Nanobody variants against a Thermosynechococcus gamma-glutamylcyclotransferase

A leucine juts from a short helix of Thermosynechococcus gamma-glutamylcyclotransferase, the target here, and the modelled nanobody closes around it. Prolines and phenylalanines extend this hydrophobic patch, with polar and charged residues along its rim.

Target sequence: MTPLRLFVYGTLKPGYPPHDLFCRPWLSAHQAALVRGRLYHLPMGYPGLTAEDGWVQGELLLFDDPPSSLLAQLDAFEGYNPHLSPEVNAYERQEVSVYDLTHQPLGTAWAYIMRLERVRQVNGEWLPEGVWNGPIDLRA

Starting nanobody: QLQLVESGGGLVQAGGSLRLSCTASGSTLLMGWFRQGPGKEREFVAVIFMIDGSTYYVDSVKGRFTISRDNAKNTLYLQMNSLKSEDTAVYYCAAIDEGKPGLYYWGKGTRVTVSS

Predicted starting complex, target first:
Amino acid sequence: MTPLRLFVYGTLKPGYPPHDLFCRPWLSAHQAALVRGRLYHLPMGYPGLTAEDGWVQGELLLFDDPPSSLLAQLDAFEGYNPHLSPEVNAYERQEVSVYDLTHQPLGTAWAYIMRLERVRQVNGEWLPEGVWNGPIDLRA
Amino acid sequence: QLQLVESGGGLVQAGGSLRLSCTASGSTLLMGWFRQGPGKEREFVAVIFMIDGSTYYVDSVKGRFTISRDNAKNTLYLQMNSLKSEDTAVYYCAAIDEGKPGLYYWGKGTRVTVSS
């Protein structure tokens, strides 16, 4: 019911199966976008976005009339429980300022942010270009 | 690690029906079907949300395909009716587990051939 704006930078981007399973059914529009931060590739095979100096490119997803359960399901996928402390959660859902590719403001959106401490604990690899293009996993 | 096993593919005449199955080795947050036709990229077909049972279909299959599940058996189904030659593809089951945000699982696929 309430419109949702979501910035994605990993497997929720268009072209990945989680995008088709979570986002595509309800998606109204999307565009390439930037946020402030740094992006890391994690040994587990997916990325983490930190609240550090830098630029990260991903996609701004717009949902004009999503099901009321969508955000809770995304939280479950991302390992975010708002009733638990940040040190327990895999990611924290936070509002971030979003920019287009010419650095003009696009307003705010939700994003799943990883604590820098956790990136360091799992030995995340900094992606200095701020873009994650992980392989598509076609088999279980 | 979650494992997915599809079955039910085969050769069928246009206008016919098939029922695909996919059994998961454990509970999932989401399950869905994708397909890859000859010379085409893999495309989304249908999804069912395990939390609330809501479903969504790509437009080309609406009214002909029905996704459903049996929670007791951890099994996903795709009932395919009024099949067309353009439905010829390898059909893949996909699943997402809770709390593993980059991980998704595929089956090996089951082939569906619709003869005209």

All structures and mutational effects described here come from computation, with no experimental measurement. Numbering is sequential along each chain and follows no antibody scheme.

At the start, the binder's L30, F34, V47 and I96 surround that leucine, target L21. Binder F49 lies against target F22, W26 and Q73, while the CDR3 loop reaches target Y46, E78 and Y91. Each design is made from, and compared with, the best one so far, called the reference.

1. Y56->L is expected to give a weaker binder. In the reference, the tyrosine rests on target P25, whereas with leucine the model finds no reliable placement for the nanobody. Aromatic rings stack well on proline, and an aliphatic side chain may be a poor substitute.

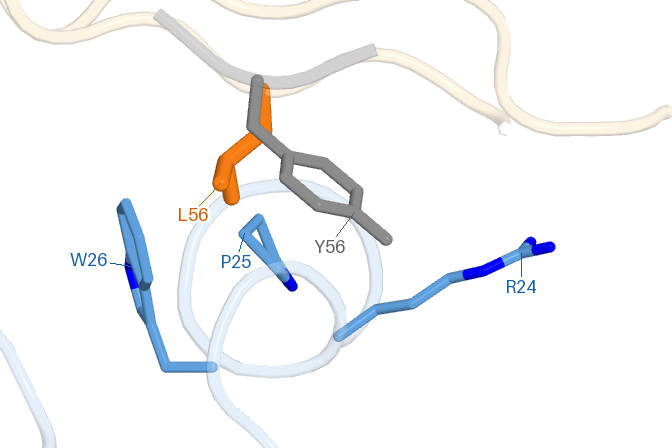
Binder Y56->L overlaid on the reference pose near target R24, P25 and W26, with the old side chain gray, the new one orange and target residues blue. Here and below, any dashes link polar atoms that lie close in one sampled model; the text follows the consensus of the predictions, so the two can differ.

2. V47->M is predicted to destabilize the complex. The valine sits directly against target L21, and the methionine variant cannot be docked with confidence. Both residues are hydrophobic, so the likely difficulty is finding room for the longer chain.

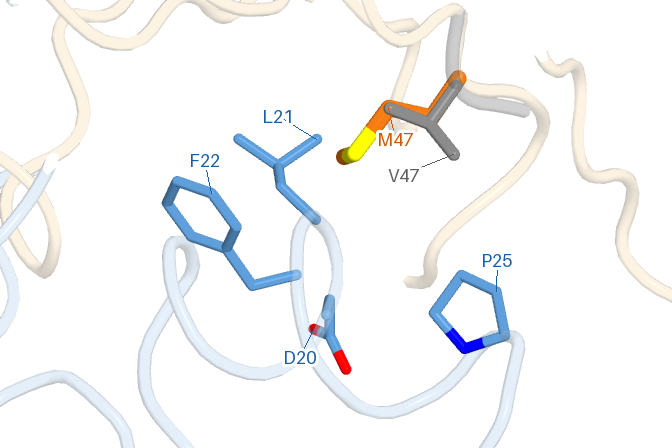
Binder V47->M overlaid on the reference pose, with target D20, L21, F22 and P25.

3. With V47->I, the design is less likely to bind, by the model. Isoleucine keeps valine's branching and adds just a methylene, yet the binding mode again becomes uncertain. This suggests very little spare space beside target L21, and the valine stays.

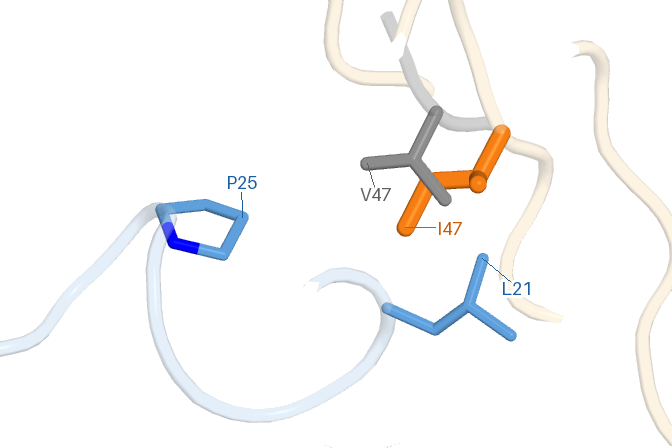
Binder V47->I beside target L21 and P25.

4. D52->E and Y104->W together are predicted to be damaging. In the reference, binder D52 hydrogen-bonds to target S69, and binder Y104 lies against target P17, P18 and D137. Both mutations enlarge a side chain already in contact, but there is no trustworthy structure of the variant complex, and either could be responsible.

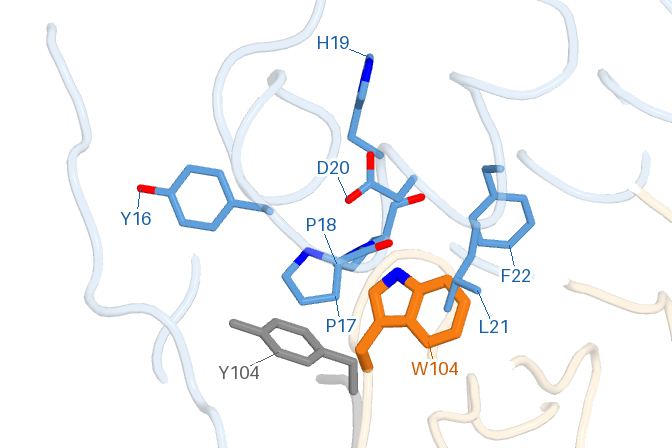
Binder Y104->W superposed on the reference pose, along target residues Y16 to F22.

5. G102->K is predicted to stabilize the complex greatly, and this design becomes the reference. The glycine only grazes target T11, Y46 and F77. Lysine packs against target Y46, E78 and Y91 and forms a salt bridge with E78, while its backbone hydrogen-bonds to that of target F77. The chemistry seems well matched, with methylenes for the aromatic rings and a terminal charge for the carboxylate. Next door, binder P101 trades target Y46 for G79. The hydrogen bond from binder D52 to target S69 disappears, a loss apparently outweighed.

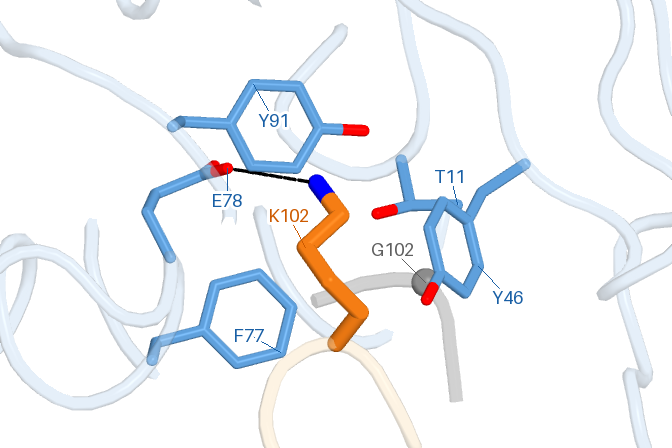
Binder G102->K among target T11, Y46, F77, E78 and Y91.

6. The design carrying S54->N and I96->L is expected to be a much weaker binder. Binder position 54 only skims target W26 before and after. At 96, isoleucine spans target L21, F22 and F77, but leucine lets go of L21. Binder F49 also leaves target P25, and binder I51 leaves target S69. Altered branching at the center of the patch is a plausible cause, though neither mutation is tested alone.

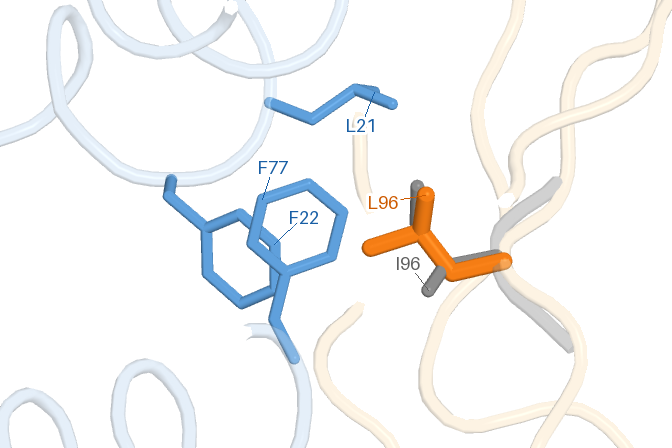
Binder I96->L facing target L21, F22 and F77.

7. F49->N is predicted to be advantageous and is carried forward. In the reference, the phenylalanine leans on target P25, W26 and Q73; asparagine exchanges that packing for a hydrogen bond to Q73. Binder L29 also shifts from target A76 to Q73. A small polar partner may suit the glutamine's amide better than a bulky ring does.

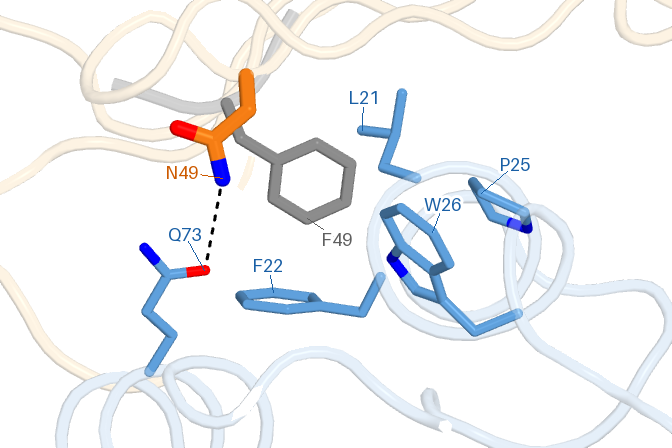
Binder F49->N with target L21, F22, P25, W26 and Q73.

8. V47->L makes the nanobody less likely to bind, by the model. Leucine still touches target L21 and now reaches P25, but target Q73 loses both its hydrogen bond from binder N49 and its contact with binder L29. As with methionine and isoleucine, extra bulk probably keeps the surfaces from seating closely.

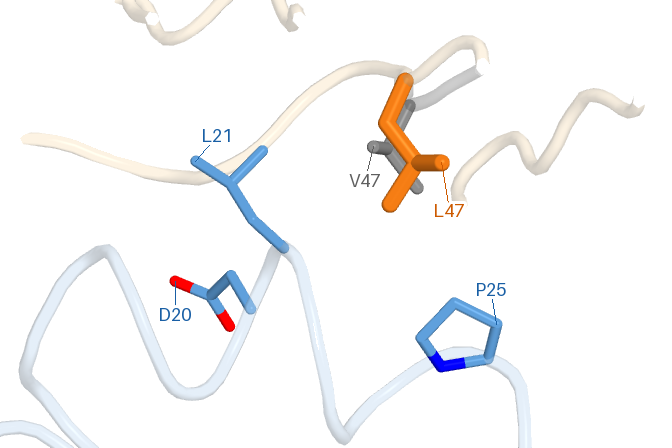
Binder V47->L next to target D20, L21 and P25.

9. L30->W is predicted to be severely damaging. Tryptophan meets the same target residues as leucine, L21 and F22, while the neighboring binder L29 comes away from target F22 and Q73. Binder K102 gains a contact with target F77, which does not compensate. The indole may crowd its surroundings, although the contacts hardly explain so large a penalty.

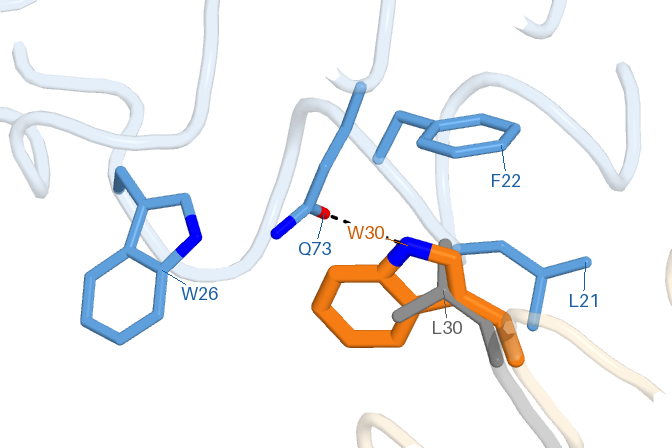
Binder L30->W near target L21, F22, W26 and Q73.

10. Combining Y56->A with Y104->Q is predicted to destabilize the complex sharply. In the reference, binder Y56 covers target P25, and binder Y104 covers target T11, P17, P18 and L138. Without these rings, no dependable docking emerges. Lost aromatic packing on prolines is a reasonable reading, but the cost cannot be divided between the sites.

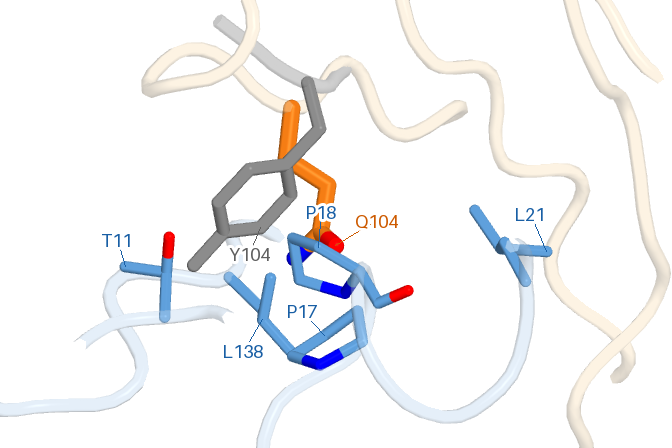
Binder Y104->Q laid onto the reference pose, with target T11, P17, P18, L21 and L138.

11. With A94->L and L103->G, the design is expected to be a stronger binder, and both mutations enter the reference. Alanine scarcely reaches target L21, whereas leucine packs against both L21 and P17. Binder position 103 makes only glancing contact either way. Nearby, binder F44, I96 and Y104 pick up target L21, P18 and F77 respectively, although binder L29 loses target F22 and Q73. The leucine may fill a gap while the glycine lets CDR3 settle, but the gain can be assigned only to the pair.

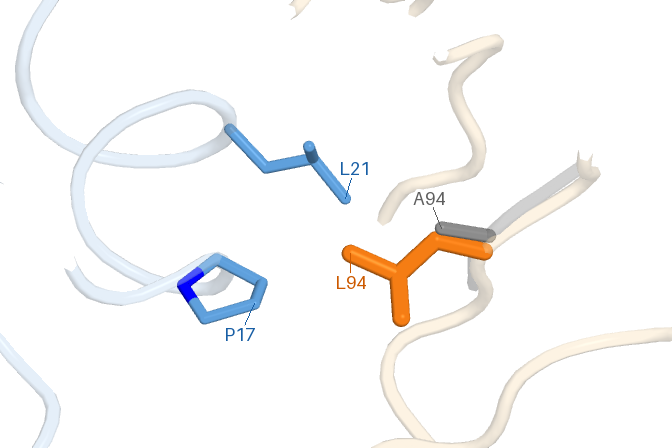
Binder A94->L opposite target P17 and L21.

12. K102->V leaves the design far less likely to bind, by the model. The lysine lies along target Y46, F77, E78 and Y91, and the valine variant has no well-defined bound position. Being short and uncharged, valine cannot form the salt bridge to E78 and presumably falls short of the rings.

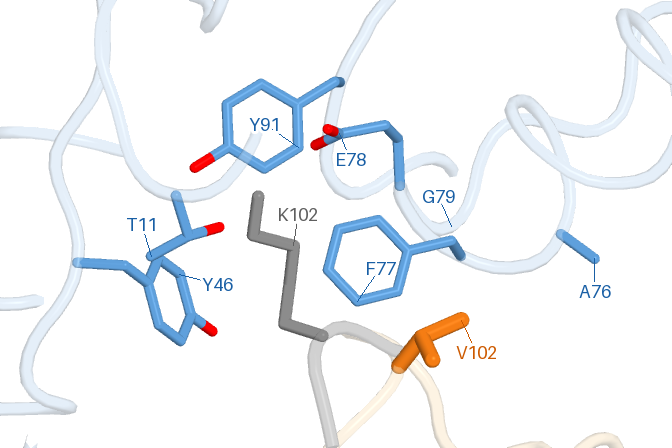
Binder K102->V amid target Y46, F77, E78, G79 and Y91.

13. N49->Q together with K102->F is predicted to be highly damaging. Glutamine preserves the hydrogen bond to target Q73, and phenylalanine still contacts target Y46, F77, E78 and Y91. Gone are the salt bridge to E78 and the backbone hydrogen bond to F77. Binder R42 also loses a salt bridge to target D137, and binder Y104 parts from target T11 and F77. Packing alone seems unable to replace the lysine, though the longer amide at 49 may share the blame.

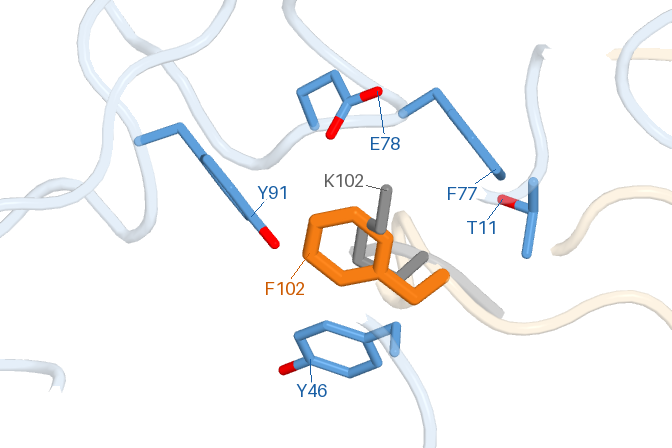
Binder K102->F with target T11, Y46, F77, E78 and Y91.

14. L30->I plus Y56->M is expected to yield a weaker binder. Both keep their target partners, L21 and F22 for the isoleucine and P25 for the methionine. However, binder F34 loses target P17 and binder F44 loses target L21, even as binder D52 regains its hydrogen bond to target S69. Either change in shape might loosen the framework's fit on the helix.

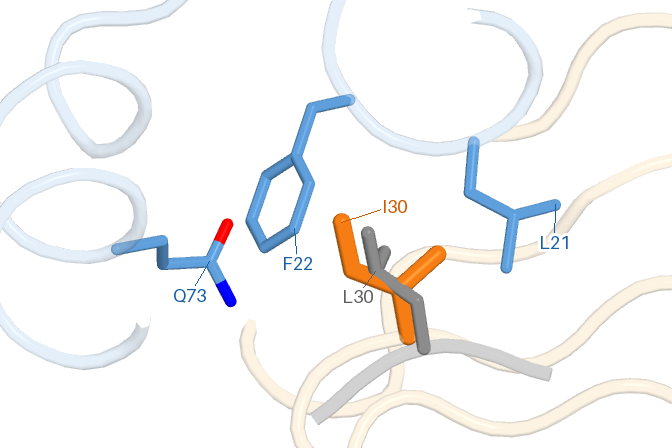
Binder L30->I alongside target L21, F22 and Q73.

15. L29->I is predicted to be tolerated, with no clear gain or loss, so the reference keeps its leucine. That residue by now only brushes target Q73, A76 and F77. Isoleucine makes firmer contact with Q73 to no evident benefit, as might be expected at the periphery.

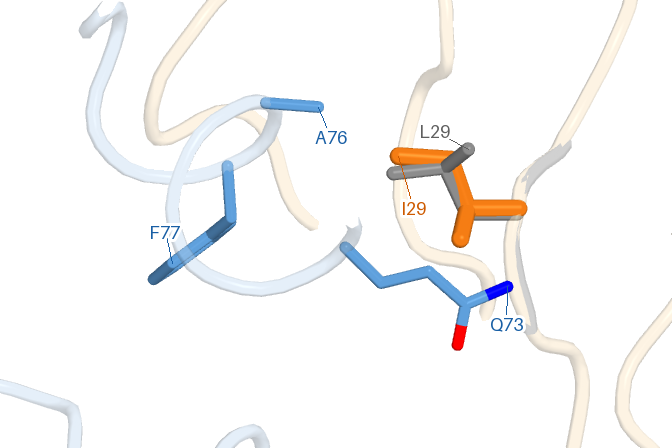
Binder L29->I near target Q73, A76 and F77.

The best of the series is design 11, which carries F49->N, A94->L, G102->K and L103->G. It is expected to be a much stronger binder than the starting nanobody, and its interface is modelled with confidence.

Final nanobody: QLQLVESGGGLVQAGGSLRLSCTASGSTLLMGWFRQGPGKEREFVAVINMIDGSTYYVDSVKGRFTISRDNAKNTLYLQMNSLKSEDTAVYYCLAIDEGKPKGYYWGKGTRVTVSS

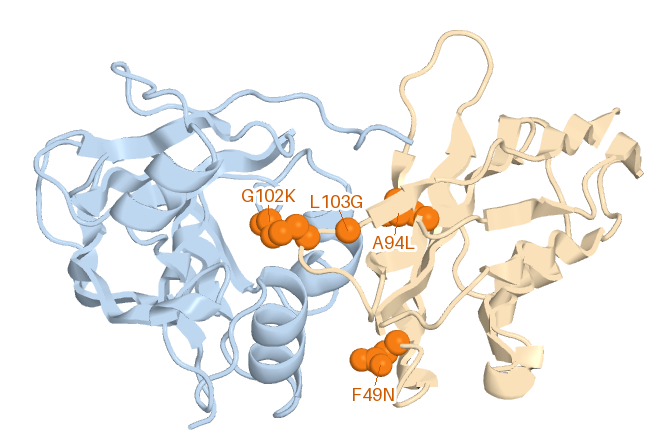
The whole final complex, with the target pale blue, the binder pale orange and side chains that differ from the start as orange spheres.

The predictions favor a closely fitted hydrophobic collar around target L21, built from binder L30, F34, F44, V47, L94 and I96, with the leucine at 94 assessed only alongside glycine at 103. They favor keeping the tyrosine at binder 56 over target P25 and, on the evidence of paired mutations, the one at 104 over target P17 and P18. At the rim they prefer specific polar partners: above all a long, positively charged lysine at binder 102 for target E78 and its aromatic neighbors, then a small hydrogen-bonding asparagine at binder 49 for target Q73. Binder R42 and W106 engage target D137 in the model but are never varied.

The changes to avoid in the binder, by these predictions, are side chains larger than valine at 47, tryptophan at 30, loss of the ring at 56 and uncharged residues at 102. Even swapping leucine and isoleucine at 30 or 96 deserves caution, whereas position 29 tolerates that exchange.